User: I have a nanobody (VHH) and a target, an Rrf2 family transcriptional regulator from a candidate division Zixibacteria bacterium; the sequence may be just one domain of it. Residues are numbered sequentially along each chain as shown, not by an antibody scheme.
Target sequence: MQISRKADYALRAITFLVNQPENKRSSISEIAESEGIPRDFLAKILKELCRTGFLKSFQGVTGGYQLAKDKSQISFLNVIEAMQGEVKVNMCVDDNGGCQCNHRISCTMLPFWKKIQKNVVRDLSEVTFDDPKFIRK
Starting nanobody: QVQLVESGGGLVQPGGSLRLSCVDSRSDVEVLRKNWYRQAPGKERELVAALGKYGKTKYADSVKGRFTISRDNAKNTVYLQMRDLKPEDTAVYYCNLLPRRPGLIPPWGQGTQVTVSS

Here is the predicted structure of the unmutated complex.
């Protein structure tokens, strides 16, 4: 499993917004400069974050982006899966028939992979943006 | 339709107890965390307690040791057991969900009023 660049940048953008005053509208330039994200790629990411309901956007000179949800309602798992799809540690845990190569061998390994998969999903779901560790210094 | 129904509020004396309930009628959505919030008059809504899918709990410092969040999965219900209630706990209490797929987050319910007065 690999966290894509898109998902990584999305996590950075949300972390930036969590650290802003509640009613501030942050421009794409401000986010890009603060988080070291290429502007064109960030524009795509912010549009997707709006489409999936994490952000809301405002038009015009005084426009920008804000969180659309309380920070306690957003997890790392939510953001990663919105950007790259369902988290899978390997093909064996994919419900779409990933473990069809050899059921004798797959049966002995599959319980091990399912346990790892469950733990990864659990850990990602338990990191939410209301954690005080996200408050920047 | 996704609906959150809070109940169990009321008027109670300081030091008293209440148990709030939140029923989620939705059975088709994987829920990662259930939250209780409160909003006192003139204040922002604040997180009071949370219960993760895997049992992790979180409490606001102001209620730690006095409030307990729990669930009954068979009834799709999350509870907030409130003990040693104080006038500062007076607020409308709301529940909310953190679904795995956040595109269909339910709107806030009406909440349930808790009033602590001598």
How does this starting design sit on the target?

Model: Not in any way that can be trusted. The model gives no reliable pose, so no contact can be assigned to any of its residues. Bear in mind that the structures and binding outcomes discussed here all come from computation, not from measurement. Each variant is compared with the parent, the best design so far, and replaces it only if its predicted binding is better.

User: Start with Arg100, in the middle of CDR3, whose contacts are unknown. What would you expect if R100F were applied to the binder and then tested against the target?

Model: Expect weaker binding, according to the prediction, so the parent stays. Phe100 has no dependable pose either, so contacts can't explain the result. What is certain is that a positive charge gives way to a neutral aromatic ring, and losing that charge may be the cost.

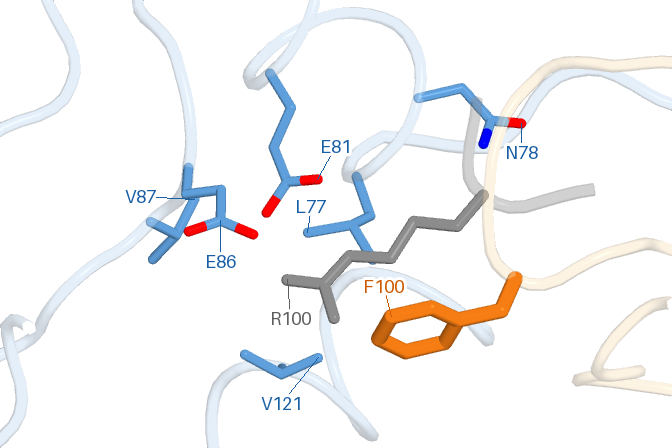
Close-up of R100F, with the old side chain in gray, the new one in orange and target residues in blue, including Leu77, Asn78 and Glu81. Each close-up shows one of several predicted models, with close polar atoms joined by dashes; some don't hold up in repeat predictions, and the text doesn't count them.

User: Now Tyr54 in CDR2, also without a known contact. If the parent acquires Y54M, which direction would binding move?

Model: Downward, most likely, in the model's estimate. The parent is kept. The pose remains unreliable, but methionine lacks tyrosine's aromatic ring and hydroxyl, and one or both may matter here.

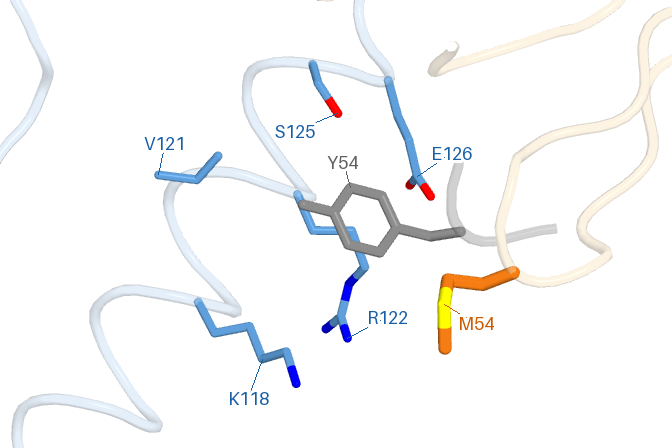
Close-up of Y54M, with Lys118, Arg122 and Glu126 among the target residues drawn.

User: Take two replacements together: R33L in CDR1 and P102R in CDR3. Neither old residue has an assigned contact. If these were the only differences from the parent, would binding remain the same?

Model: No, it is predicted to decrease, and the parent is unchanged. One replacement removes a positive charge and the other adds one at a different place. With no trustworthy pose and both made at once, the loss can't be pinned on either.

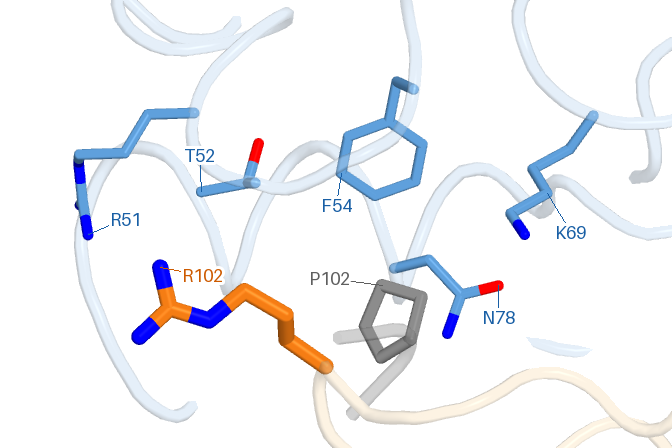
Close-up of P102R, with Arg51, Phe54, Lys69 and Asn78 among the target residues drawn.

User: Back to Arg100, still with no contact to go on. Should R100D be avoided?

Model: Yes, predicted binding drops, and the parent stands. Aspartate reverses the charge, and again no reliable contact appears. Together with R100F, this fits the inference that the positive charge is useful at 100.

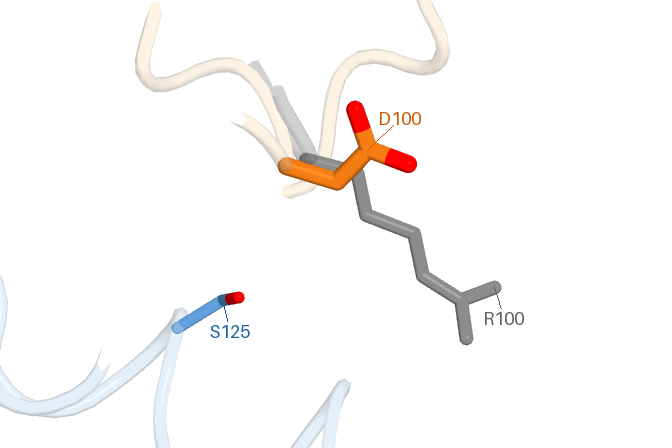
Close-up of R100D, the old binder laid onto the new pose, with the target's Ser125 drawn.

User: Another pair: Y54F in CDR2, which removes only the hydroxyl, and L98G in CDR3, which removes a whole side chain. Neither old residue has a known contact. Would this hurt how the binder sticks to the target?

Model: Yes, it's predicted to hurt, so the parent remains. No dependable pose emerges. The missing hydroxyl, the missing leucine side chain or both could be responsible, and this variant can't tell them apart.

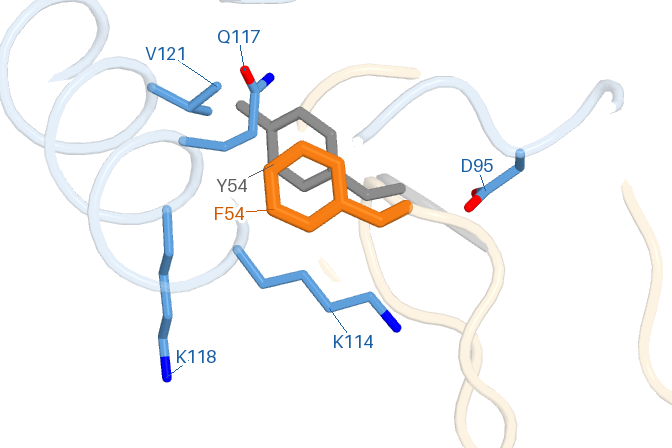
Close-up of Y54F, the old binder laid onto the new pose, with Lys114, Lys118 and Val121 among the target residues drawn.

User: Then Y54L alone, again replacing a tyrosine whose contacts are unresolved. What would you expect of it against the target?

Model: Weaker binding, likely, by the same kind of prediction. The parent carries on. There is still no pose to inspect, but leucine, like methionine, is greasy without being aromatic or carrying a hydroxyl, and it fares no better than the parent's tyrosine.

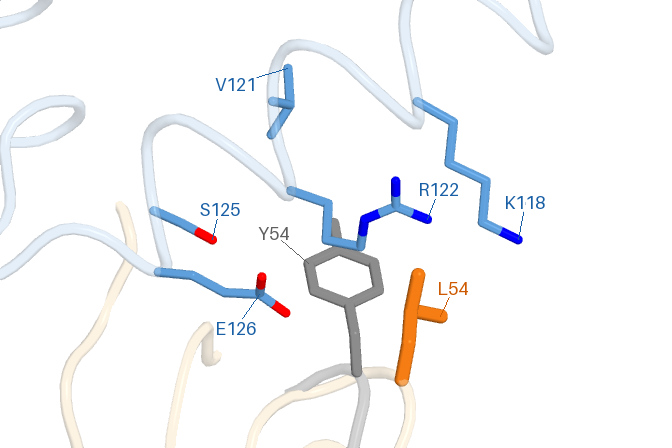
Close-up of Y54L, with Lys118, Arg122 and Ser125 among the target residues drawn.

User: Arg100 once more, its contacts still unknown. In a hypothetical where the parent acquires R100Y, which way does binding go?

Model: Down, most likely, as modelled, and the parent is retained. Tyrosine offers a ring and a polar hydroxyl but no positive charge, and no reliable contact forms. Phenylalanine, aspartate and tyrosine all lack arginine's charge, which remains the simplest inference for all three.

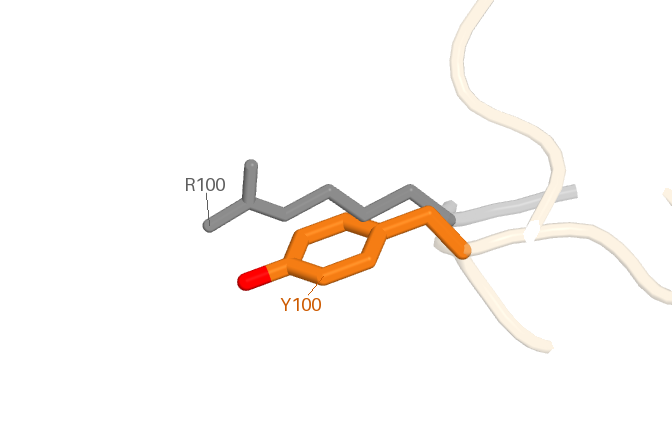
Close-up of R100Y, the old binder laid onto the new pose, with no target residue near enough to be drawn.

User: Ile105 lies late in CDR3, with no assigned contact. If I105V were the only difference from the parent, would binding remain the same?

Model: Yes, it is predicted to stay about the same, so the parent is not replaced. Val105 does pack against the target's Lys69 in the variant's model. Isoleucine and valine are both aliphatic and close in size, which probably explains the flat result.

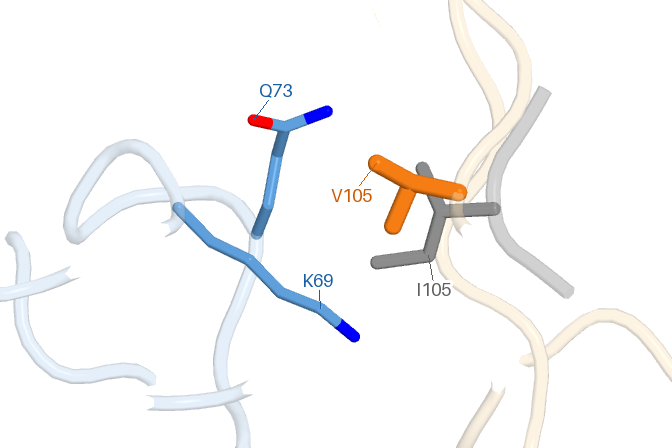
Close-up of I105V, with the target's Lys69 and Gln73 drawn.

User: Gly52 in CDR2 has no side chain and no known contact. Should G52F be avoided?

Model: No, it boosts predicted binding, and this variant becomes the parent. Phe52 now packs against the target's Glu126. The likely reason is size: a large ring offers contact surface where glycine has none.

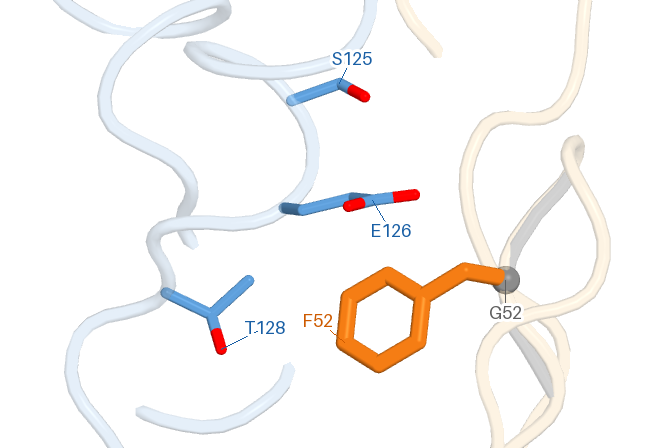
Close-up of G52F, with the target's Ser125, Glu126 and Thr128 drawn.

User: On that new parent, Pro106 near the end of CDR3 only grazes the target's Gln73. Would P106D hurt how this binder sticks to the target?

Model: No, it should help, by the model's reckoning, and P106D is carried forward. Asp106 forms a salt bridge with the target's Lys69, a natural match of opposite charges. Elsewhere in the loop, the backbone of Gly103 now hydrogen-bonds to Lys69, and Leu104 packs on Thr52.

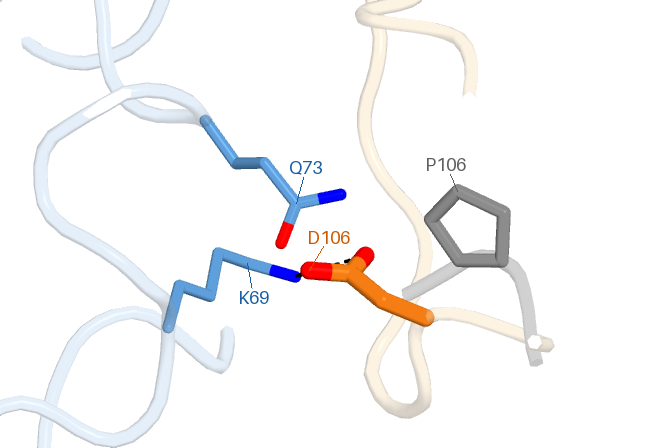
Close-up of P106D, with the target's Lys69 and Gln73 drawn.

User: That Leu104, in CDR3, packs on the target's Thr52. What would you expect if L104R were applied?

Model: Stronger binding, probably, so the prediction makes this the parent. Arg104 gives up the packing on Thr52, and its side chain hydrogen-bonds to the backbone of the target's Arg51. Leucine's side chain can't make a hydrogen bond, so the added polarity is a plausible reason.

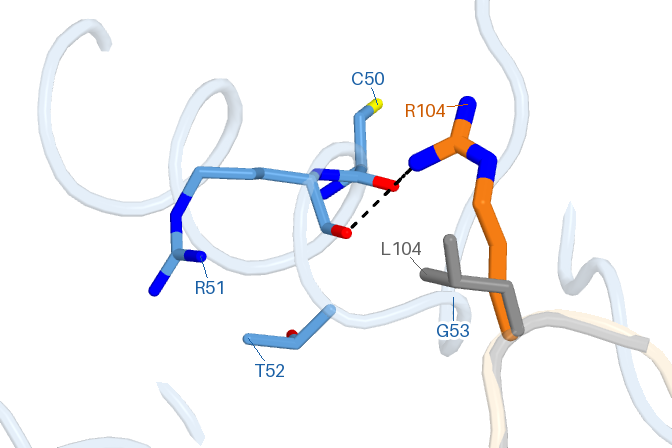
Close-up of L104R, with the target's Cys50, Arg51, Thr52 and Gly53 drawn.

User: Next to it, Gly103 touches the target's Lys69 through a backbone hydrogen bond. If the parent acquires G103P, which direction would binding move?

Model: Upward, most likely, in the computed comparison, and G103P joins the parent. Pro103 keeps the backbone hydrogen bond to Lys69, and the backbone of Arg104 gains one to the same lysine. Proline is less flexible than glycine, which may steady the loop, though the contacts alone don't prove it.

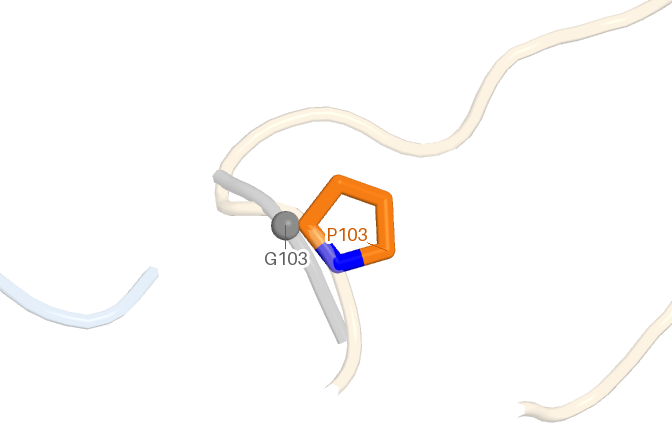
Close-up of G103P, with no target residue near enough to be drawn.

User: With a pose available, Arg33 in CDR1 can be seen hydrogen-bonding to the target's Thr128 and forming a salt bridge with its Asp130. If R33N were the only difference, would binding remain the same?

Model: No, it is predicted to decrease, so Arg33 stays. Asn33 merely brushes Ser72, and Asn96 of the binder loses its packing on Gln73. There are gains: Tyr37 packs on Gln73, Lys56 on Glu126, and Lys58 hydrogen-bonds to Thr128. They don't seem to make up for a short, neutral side chain that cannot pair with Asp130.

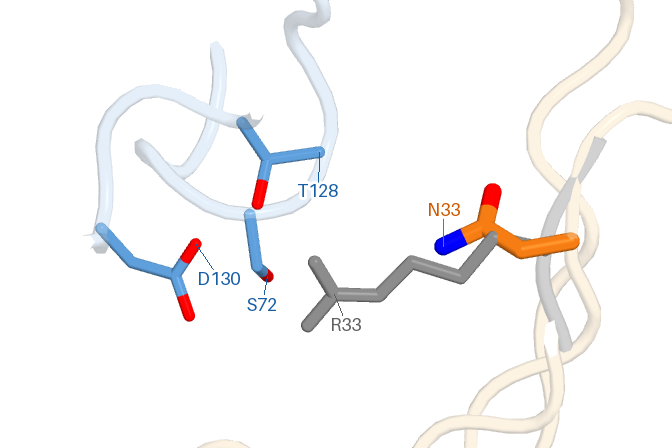
Close-up of R33N, with the target's Ser72, Thr128 and Asp130 drawn.

User: Two more together: K56D in CDR2, where the lysine just reaches the target's Glu126, and I105F in CDR3, where the isoleucine lightly touches Lys69. Should they be avoided?

Model: Yes, predicted binding drops by a large margin, and the parent is untouched. The reliable pose is lost, so neither new residue has an assignable contact. Asp56 would put a negative charge near Glu126, and repulsion is a fair suspicion, but the bulkier Phe105 could equally be involved.

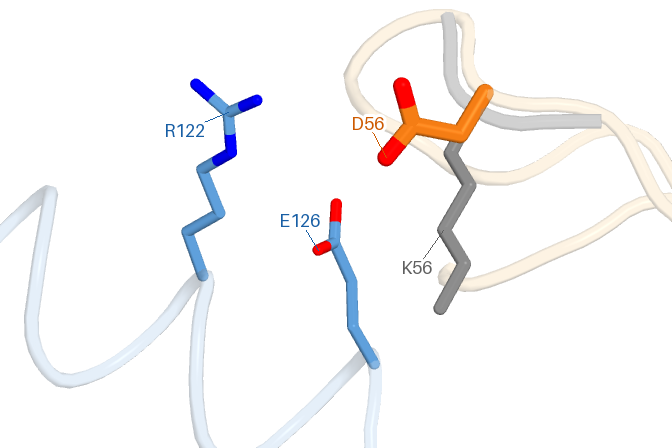
Close-up of K56D, the variant laid onto the earlier design's pose, with the target's Arg122 and Glu126 drawn.

User: Leu97, early in CDR3, makes a backbone hydrogen bond to the target's Gln73. Would L97Y hurt the binder's hold?

Model: Likely no real effect, the model suggests, so the parent keeps its leucine. Tyr97 retains the same backbone hydrogen bond, which doesn't depend on the side chain and may be why little changes. Pro102 does lose its packing on the target's Phe54.

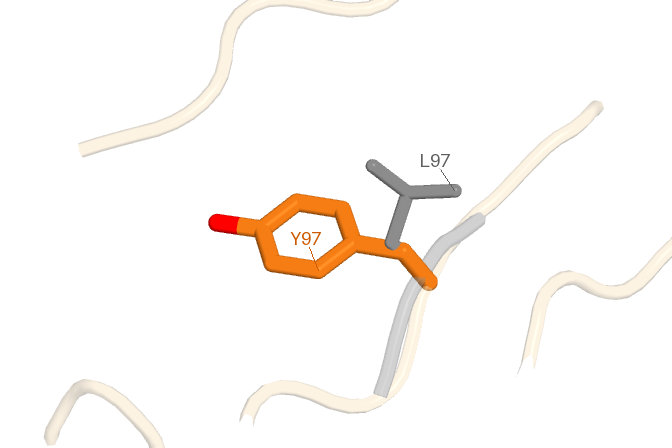
Close-up of L97Y, with no target residue near enough to be drawn.

User: What would you expect from D106P, which puts proline back where Asp106 packs on the target's Lys69 and forms a salt bridge with it?

Model: Weaker binding, likely, on the model's evidence, so Asp106 is kept. Pro106 packs on Gln73 instead, and with no charge it can't pair with Lys69. Asn35 and Tyr37 also lose hydrogen bonds to Gln73, and Asn96 its packing there.

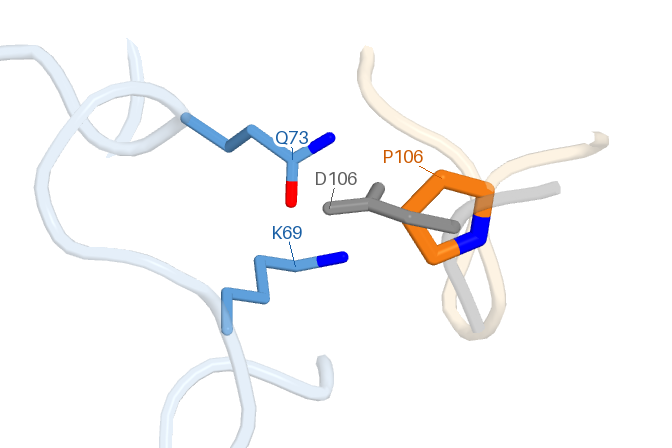
Close-up of D106P, with the target's Lys69 and Gln73 drawn.

User: Consider P99L with I105N, both in CDR3. Pro99 makes a backbone hydrogen bond to the target's Asn78, while Ile105 just grazes Lys69. If the parent acquires both, where does binding go?

Model: Upward, most likely, as predicted, and the pair is carried forward. The contacts don't explain why: Leu99 keeps the backbone hydrogen bond, Asn105 has no steady contact, and Arg100 loses its packing on Val121. The two replacements can't be credited separately.

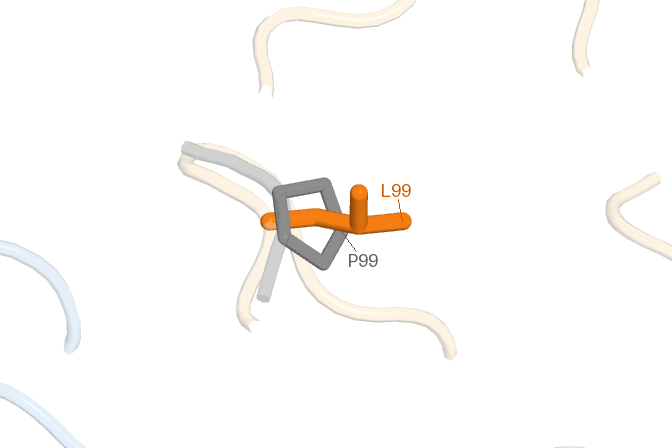
Close-up of P99L, with no target residue near enough to be drawn.

User: Which design is best overall, and how does it sit?

Model: The best is this latest parent, carrying G52F, P106D, L104R, G103P, P99L and I105N. It is predicted to bind far better than the starting design, and its modelled pose is confident, though whether it really binds is unknown.
Final nanobody: QVQLVESGGGLVQPGGSLRLSCVDSRSDVEVLRKNWYRQAPGKERELVAALFKYGKTKYADSVKGRFTISRDNAKNTVYLQMRDLKPEDTAVYYCNLLLRRPPRNDPWGQGTQVTVSS

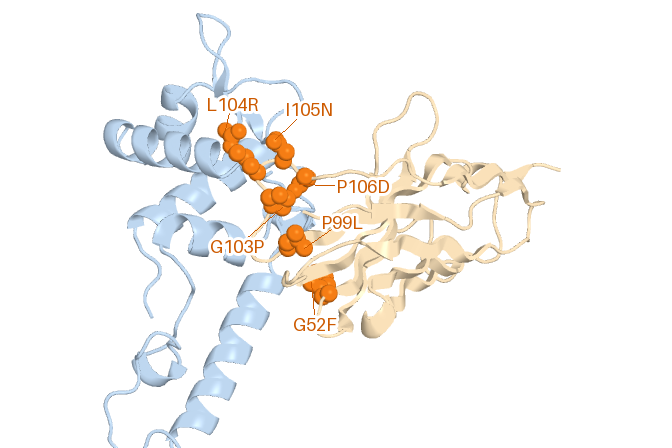
The whole final complex, target in pale blue and binder in pale orange, with side chains that differ from the start shown as orange spheres.

User: So what does this target want from a binder?

Model: The predictions favor matching its charges. Arg33 pairs with the target's Asp130, helped by Lys58, and Arg100 pairs with Glu81. Every replacement tried at 33 or 100 is predicted to weaken binding, although R33L came with P102R. At 106, an acid suits Lys69: the model prefers aspartate over proline in both directions.

Around those pairs, position 52 favors a large aromatic over glycine, packed on Glu126. Position 54 favors tyrosine, which packs on Lys118 and Arg122; methionine and leucine look worse on their own, while phenylalanine was only tried alongside L98G. Polar Asn35 and Tyr37 suit Ser72 and Gln73. At 104, arginine reaches the backbone of Arg51, and proline is favored over glycine at 103.

Positions 97 and 105 look tolerant of L97Y and I105V. The benefit of Leu99 and Asn105 belongs to the pair.

What to avoid is neutralizing Arg33, Arg100 or Asp106. An acid at 56, near Glu126, is also suspect, though it was only tried with I105F. One possible weak spot remains: the binder's Glu44 lies close to the target's Glu22, and like charges repel.